Recognition of a putative nickel-responsive regulator by a nanobody

A surface that mixes nonpolar and charged side chains poses a double problem: a binder must cover the first kind while compensating the second for any water it displaces. The largely helical site on this putative nickel-responsive regulator from Lentisphaerota was such a surface. Nothing here was measured; all structures and outcomes were computed.

Target sequence: MSNLVRVSLSLEHKLLDDLSSLVAGHGYENRSEYIRDLIRSQMTKQRWQSGGEVVGTLTLIYNHHQRGLTERLVEIQHDCQEQILASTHVHLSHQICAEMIMLRGQGAGIQKLANALQQLKGVYHAELAICSPGDEFLGA

Starting nanobody: QVQLVESGGGLVQAEGSLRLSCLVSGDFIDDSFMGWYRQAPGKQREFVARILVDDYTRYADSVRGRFTISKDNSKKTLYLQMGSLQPEDTAVYYCRLLSRDDYWGQGTQVTVSS

Modelled complex:
Amino acid sequence: MSNLVRVSLSLEHKLLDDLSSLVAGHGYENRSEYIRDLIRSQMTKQRWQSGGEVVGTLTLIYNHHQRGLTERLVEIQHDCQEQILASTHVHLSHQICAEMIMLRGQGAGIQKLANALQQLKGVYHAELAICSPGDEFLGA
Amino acid sequence: QVQLVESGGGLVQAEGSLRLSCLVSGDFIDDSFMGWYRQAPGKQREFVARILVDDYTRYADSVRGRFTISKDNSKKTLYLQMGSLQPEDTAVYYCRLLSRDDYWGQGTQVTVSS
């Protein structure tokens, strides 16, 4: 039974060029393969946002000397103690720290935590990498 | 510009209940921690409760089990349901929004008589 359906897309020239650059830059042989993986990635994100429990890693890059920031980060991490599995703190430079926090919890909540941390003054970057706890790989 | 306006304070007898509200006006950020703090006369302001979302909620030990914090993003309102109130809960209660900047309300008085 065929599982593939052909579709046609209308794209502006610039957007098509961008797509071609992404396909080449990620090592895909064709656009269809790349688009399928994009859709799967977005559906995975949508699924964890729909309320499943997930495991994720939140990486923070921030100015250690920003007034009040360290205190706020401590308050927030204390608020999510039940979701924290592990954390690691690294000094990248005299003023810049990285903190990597492994979390488990509802996916929508973890995304909200990442957003809340990203907006704080002095936080340069908050990157969230999410995966399912493993049940979808074991037969779900 | 974000402004926080508390309401719902007042005089209540011991073991009574009150519900505080904090209306957020101006730019509201759904993905921000919000909380309640209180200050009794002659004392420092102390933490009462904070919430981002249901699983990310924390209470001070002194109010755990008696107070419930909640947020209604559609109404841009933070709530504190206070039960089993005691005279020691008498204070001015402040709403806080922790976003890019730290915002505070002007406070609402809660007085618990014995």
């Amino acid at each position: 039974m065929s599982n593939l359906v052909r579709v046609s897309l209308s794209l502006e020239h610039k957007l098509l060029d961008d797509l071609s650059s992404l396909v080449a830059g990620h090592g895909y042989e064709n656009r269809s393969e790349y688009i399928r993986d994009l859709i799967r990635s977005q559906m995975t994100k949508q699924r964890w946002q729909s309320g499943g429990e997930v495991v994720g890693t939140l990486t923070l890059i921030y100015n250690h000397h920003q007034r009040g920031l360290t205190e706020r980060l401590v308050e927030i991490q204390h608020d999510c103690q039940e979701q924290i599995l592990a954390s690691t703190h690294v000094h990248l430079s005299h003023q810049i720290c990285a903190e990597m926090i492994m979390l488990r919890g509802q996916g929508a909540g973890i995304q909200k935590l990442a957003n809340a941390l990203q907006q704080l003054k002095g936080v340069y970057h908050a990157e969230l990498a999410i995966c399912s706890p493993g049940d979808e790989f074991l037969g779900a | 510009q974000v402004q926080l306006v508390e309401s719902g304070g007042g005089l209540v007898q011991a073991e009574g209940s009150l519900r505080l509200s904090c209306l957020v006006s101006g730019d509201f950020i759904d993905d921000s921690f919000m909380g309640w703090y209180r200050q009794a006369p002659g004392k420092q302001r102390e933490f009462v409760a904070r919430i981002l979302v249901d699983d990310y909620t924390r209470y001070a030990d002194s109010v755990r089990g008696r107070f419930t914090i909640s947020k209604d993003n559609s109404k841009k309102t933070l709530y504190l349901q206070m039960g089993s109130l005691q005279p020691e809960d008498t204070a001015v209660y402040y709403c806080r929004l922790l976003s890019r900047d730290d915002y505070w309300g002007q406070g609402t008085q809660v007085t618990v008589s014995s």

Numbering runs sequentially along each chain, without an antibody scheme. On the target, Ile76, Leu113 and Ala116 lay among acidic Glu75 and Asp79 and basic Arg72, Lys112 and Lys121. Each variant was made from, and compared with, the best binder so far, called the parent sequence.

Variant 1. Introducing Phe33Ser/Arg58Gln gave far looser predicted binding. In the parent, Phe33 of the CDR1 loop lay against target Ile76, Asp79, Leu113 and Ala116, and Arg58 of CDR2 against target His78 and Asp79. The variant could not be placed reliably. Loss of the ring, the positive charge or both may have been responsible.

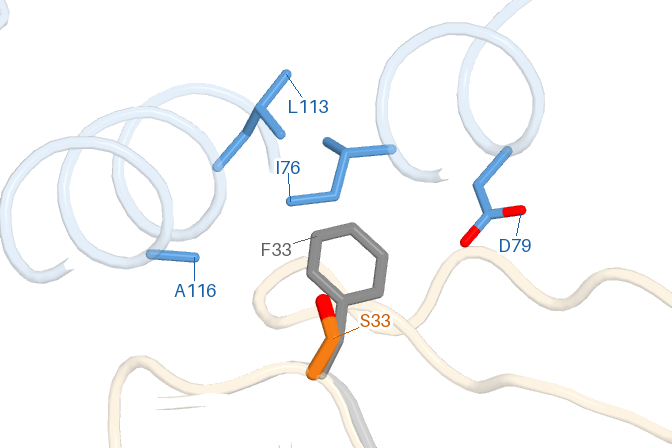
Phe33Ser laid onto the parent's pose near target Ile76, Asp79, Leu113 and Ala116, with the old side chain gray, the new orange and target residues blue. In every panel, a dashed line is a polar contact in that particular model; the description keeps to bonds found in a majority of the models.

Variant 2. The sequence containing Tyr56Phe was predicted to bind more tightly and became the parent. This CDR2 ring kept its contacts with target Cys80, Gln83, Gly109 and Leu113 and added Ile110. Removing the hydroxyl probably suited these largely nonpolar surroundings. Elsewhere, binder Ser99 gained a hydrogen bond to target Gln119, while binder Leu98 stopped resting on target Leu120.

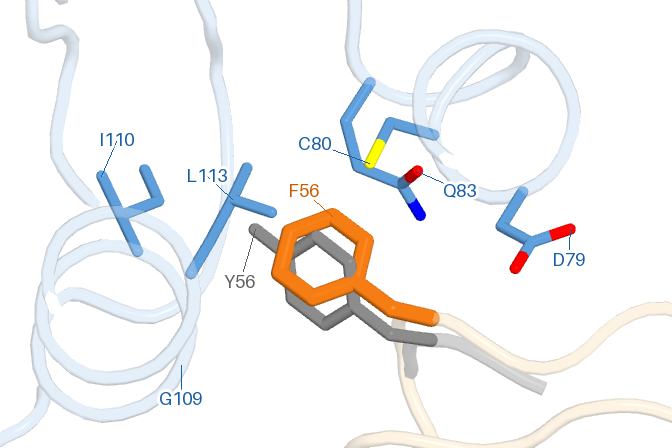
Tyr56Phe with target Cys80, Gln83, Gly109, Ile110 and Leu113.

Variant 3. The binder with Phe33Arg/Thr57Asn/Ser99Leu fell far short of the parent in predicted affinity, and its binding geometry was uncertain. Arginine brought charge to a position facing target Ile76 and Leu113, and leucine in CDR3 lacked serine's hydroxyl for bonding to target Gln119. Binder Thr57 had only grazed target Asp79. The three effects could not be separated.

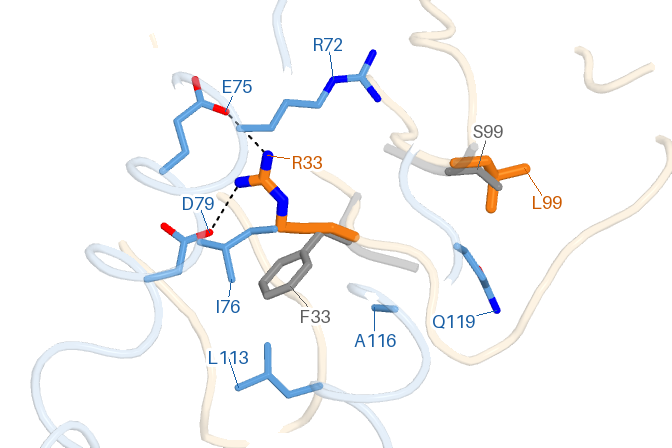
Phe33Arg and Ser99Leu with target Ile76, Asp79, Leu113 and Gln119.

Variant 4. Under Phe56Val, modelled binding was greatly impaired, and no dependable complex emerged. Valine is nonpolar but short, and probably could not span the patch from target Cys80 to Leu113 as the ring had. Hydrophobicity alone appeared insufficient here.

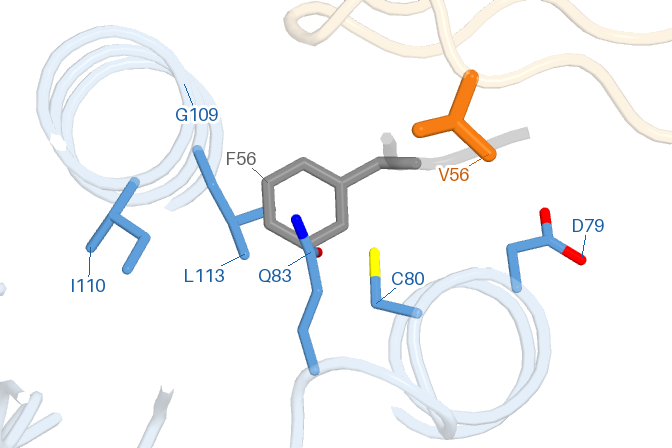
Phe56Val with target Cys80, Gln83, Ile110 and Leu113.

Variant 5. Asp31Arg/Asp55Asn/Asp101Asn was computed to be strongly affinity-reducing. Binder Asp31 in CDR1 had formed a salt bridge with target Lys112 and a hydrogen bond with Asn115. Binder Asp101 had paired with target Lys121, and binder Asp55 had made a backbone hydrogen bond to target Gln83. The new contacts were unresolved, but removing three carboxylates and setting arginine near lysine plausibly spoiled the charge match.

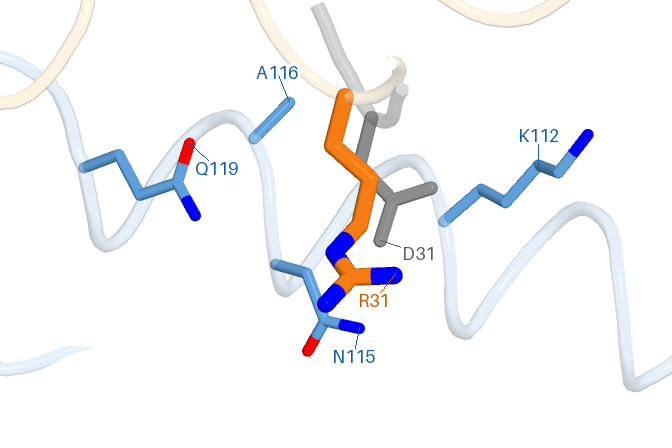
Asp31Arg with target Lys112, Asn115 and Gln119.

Variant 6. Introducing Asp55Gln/Leu98Ile gave tighter predicted binding, and both mutations were carried forward. Gln55 in CDR2 kept the backbone bond to target Gln83, settled against target Gln83, Gly105 and Gln106, and hydrogen-bonded to the Gln106 backbone. In CDR3, Ile98 met target Arg72 more lightly than leucine had, while binder Asp102 gained contact with that arginine. Glutamine's longer reach offered an explanation, although neither mutation was tested alone.

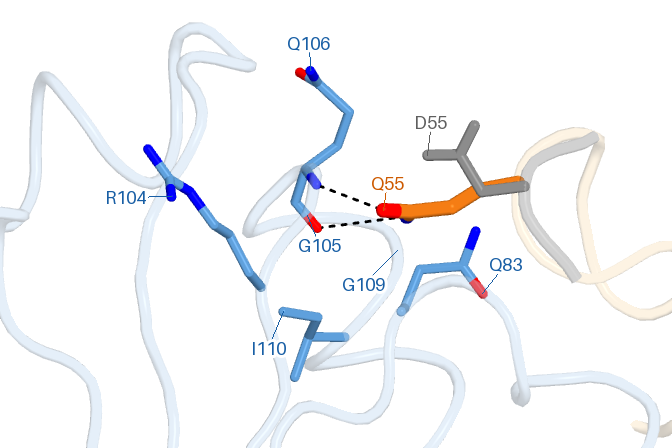
Asp55Gln with target Gln83, Gly105 and Gln106.

Variant 7. The sequence containing Asp31Trp/Ile98Leu/Asp101Glu was predicted to bind far more loosely, with no trustworthy placement. Tryptophan replaced the charged partner of target Lys112 with a bulky neutral ring. This seemed the likeliest cause, since binder residues 98 and 101 had made only marginal contacts and Leu98 had served in earlier parents.

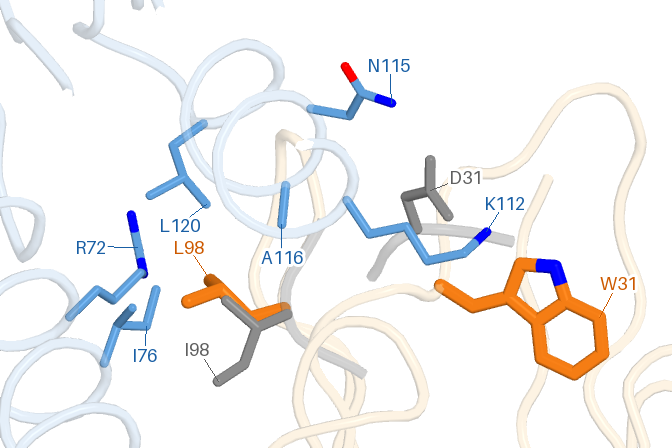
Asp31Trp and Ile98Leu laid onto the parent's pose, with target Arg72, Lys112, Asn115 and Leu120.

Variant 8. The binder with Val53Thr/Ser99Ala roughly matched the parent in predicted affinity and was not retained. Threonine, similar to valine in shape, preserved the CDR2 contact with target Lys112. Ala99 gave up the hydrogen bond to target Gln119, and binder Phe56 lost contact with target Ile110, suggesting that neither interaction was essential.

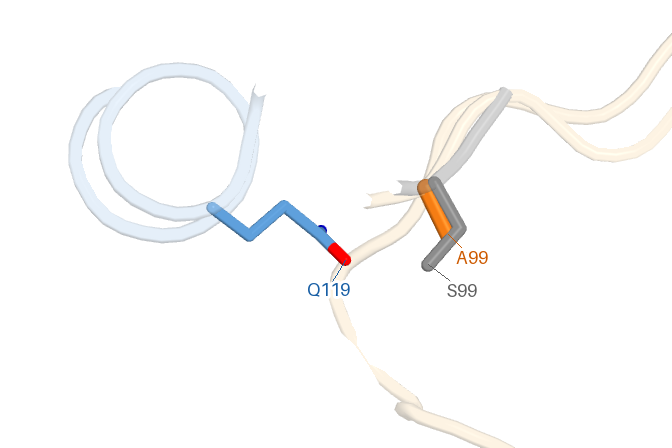
Ser99Ala with target Gln119.

Variant 9. Under Phe33Tyr/Asp102Gly, computed binding was severely impaired. Tyr33 still met target Ile76 and Asp79 but no longer Leu113 or Ala116, perhaps because its hydroxyl was hard to bury. Gly102 forfeited a CDR3 salt bridge to target Arg72. Among other shifts, binder Asp31 lost its backbone bond to target Gln119. Either mutation could have caused the decline.

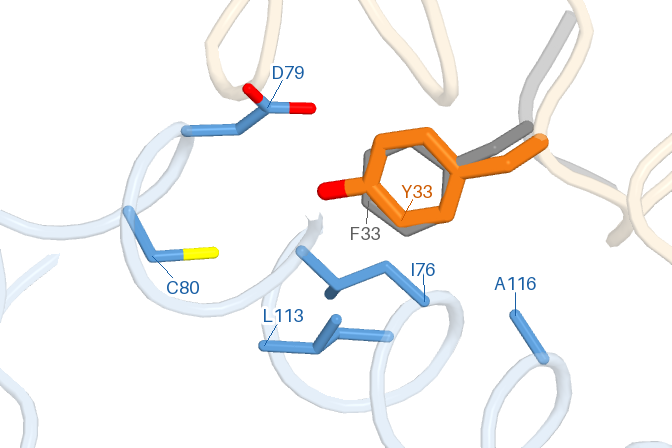
Phe33Tyr with target Ile76, Asp79, Cys80, Leu113 and Ala116.

Variant 10. Phe33Tyr/Phe56His was predicted to be strongly affinity-reducing and yielded no reliable geometry. Both phenylalanines had rested on target Leu113 and its neighbours. Their more polar replacements would be expected to cost more to withdraw from water, though the share of each was unknown.

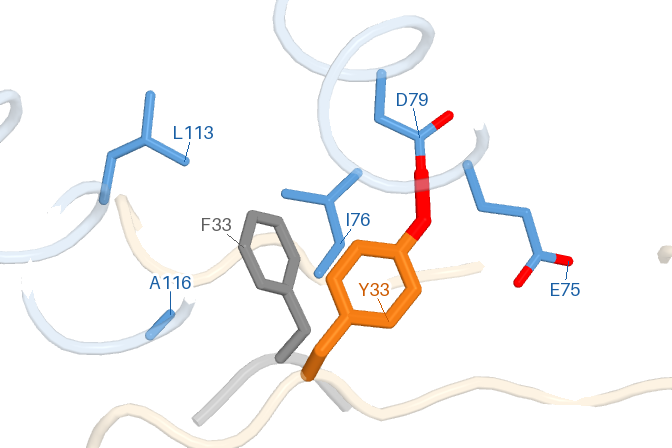
Phe33Tyr with target Glu75, Ile76, Asp79, Leu113 and Ala116.

Variant 11. Introducing Phe28Tyr/Ile29Ser/Ser99Ala gave tighter modelled binding, and this variant became the parent sequence. In CDR1, residue 28 made no persistent target contact before or after, and Ser29 only brushed target Gln119, against which isoleucine had lain. Ala99 again surrendered the hydrogen bond to that glutamine. The contacts did not explain the gain.

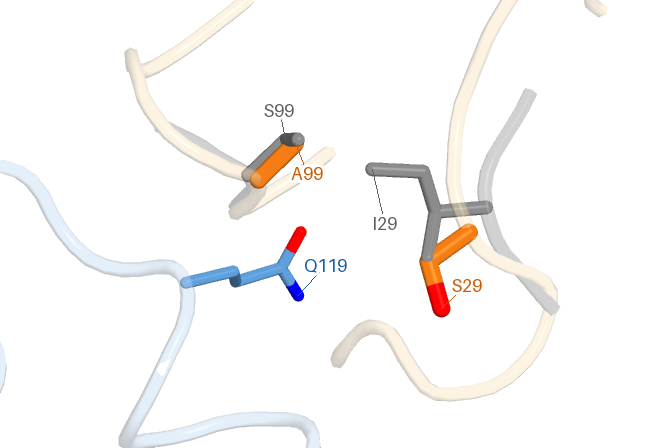
Ser99Ala and Ile29Ser with target Gln119.

Variant 12. The sequence containing Asp31His was predicted to bind far more loosely and could not be positioned with confidence. Aspartate had engaged target Lys112 and Asn115 and made a backbone bond to Gln119. This single mutation isolated position 31 and suggested that a compact, negatively charged side chain was needed there.

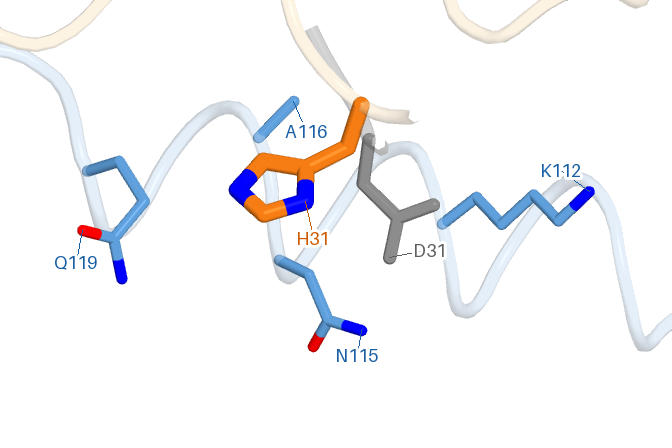
Asp31His with target Lys112, Asn115 and Gln119.

Variant 13. The binder with Phe33Leu/Thr57Tyr underperformed the parent in predicted affinity. Leu33 only skimmed target Ile76 and Asp79 and lost Leu113 and Ala116, while Tyr57 in CDR2 remained as peripheral as threonine. Binder Leu52 also lost its contact with target Lys112, and binder Gln55 its bond to target Gln83. Leucine probably underfilled the ring's space, although the tyrosine may have contributed.

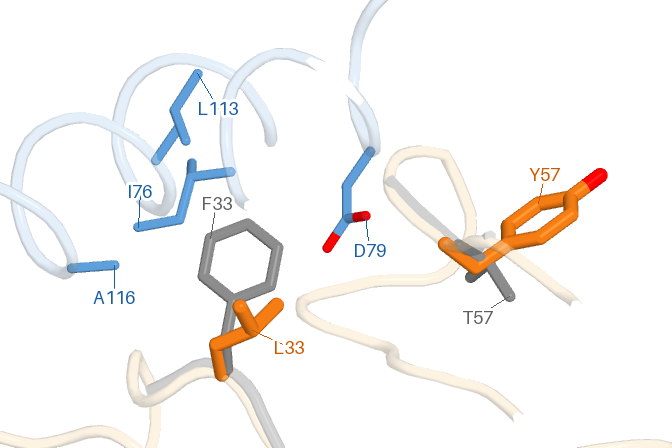
Phe33Leu and Thr57Tyr with target Ile76, Asp79, Leu113 and Ala116.

Variant 14. Under Asp31Asn/Ser32Phe/Phe56Tyr, predicted binding was greatly impaired. Neutral Asn31 still touched target Lys112 but lacked aspartate's salt bridge and hydrogen bonds. Phe32 lost serine's bond to target Gln119, and Tyr56 retained only target Cys80 and Gln83. Binder Arg50 also parted from target Glu75. Because the starting design had accommodated Tyr56, the CDR1 mutations probably added to the damage.

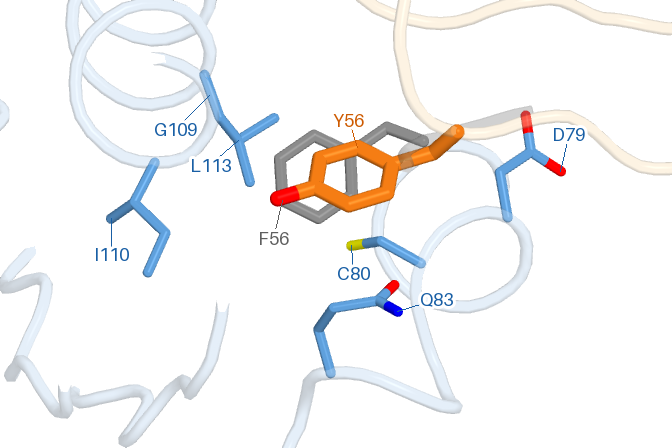
Phe56Tyr with target Cys80, Gln83, Gly109, Ile110 and Leu113.

Variant 15. Phe33Tyr/Arg58Glu/Arg100Gly was computed to reduce affinity sharply, leaving the complex ill-defined. Glu58 put an acid where arginine had formed a salt bridge with target Asp79, presumably inviting repulsion. Gly100 removed the side chain of a CDR3 residue that had lain against target Lys121, and Tyr33 again added a hydroxyl at the nonpolar patch. No single cause could be assigned.

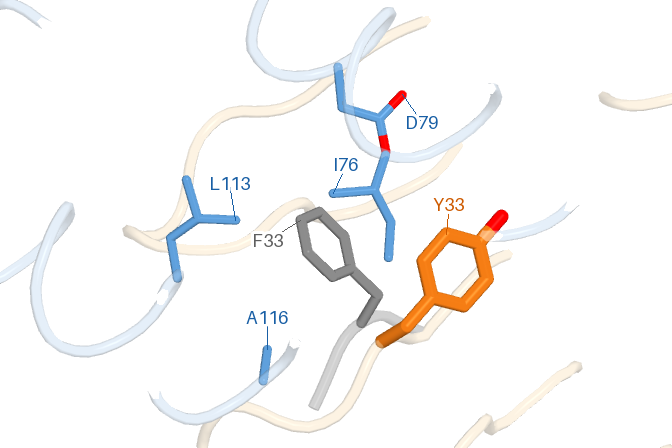
Phe33Tyr laid onto the parent's pose, with target Ile76, Asp79, Leu113 and Ala116.

The best design was variant 11, which carried Phe28Tyr/Ile29Ser/Asp55Gln/Tyr56Phe/Leu98Ile/Ser99Ala and was predicted to bind far better than the starting nanobody.

Final sequence: QVQLVESGGGLVQAEGSLRLSCLVSGDYSDDSFMGWYRQAPGKQREFVARILVDQFTRYADSVRGRFTISKDNSKKTLYLQMGSLQPEDTAVYYCRLIARDDYWGQGTQVTVSS

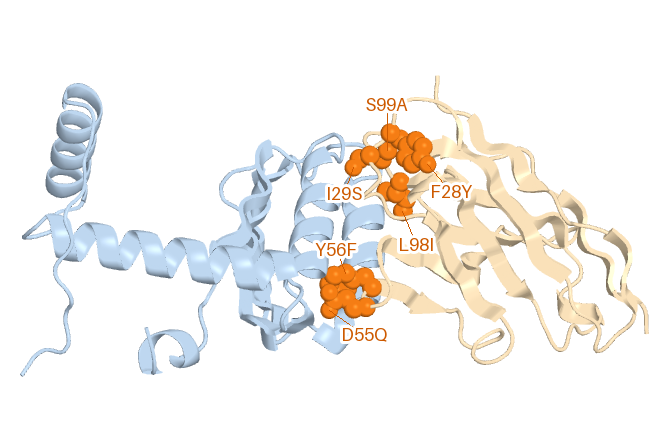
The final complex, with the target pale blue, the binder pale orange and side chains that differ from the start as orange spheres.

The predictions favored two phenylalanines in the binder, at position 33 over target Ile76, Leu113 and Ala116, and at 56 against target Cys80, Gly109, Ile110 and Leu113. Single mutations supported this at 56, whereas 33 was only changed in combination. Around the rings they favored complementary charges, most clearly binder Asp31 opposite target Lys112. The final model also paired binder Arg50, Arg58 and Arg96 with the target's Glu75 and Asp79 patch, and binder Asp102 with target Arg72. Binder Ser32, Gln55 and Arg100 added hydrogen bonds to target Gln119, Gln106 and Lys121, respectively. The changes to avoid were smaller or more polar side chains at 33 and 56, replacement of Asp31 and, less certainly, loss of the charges at 58 and 102.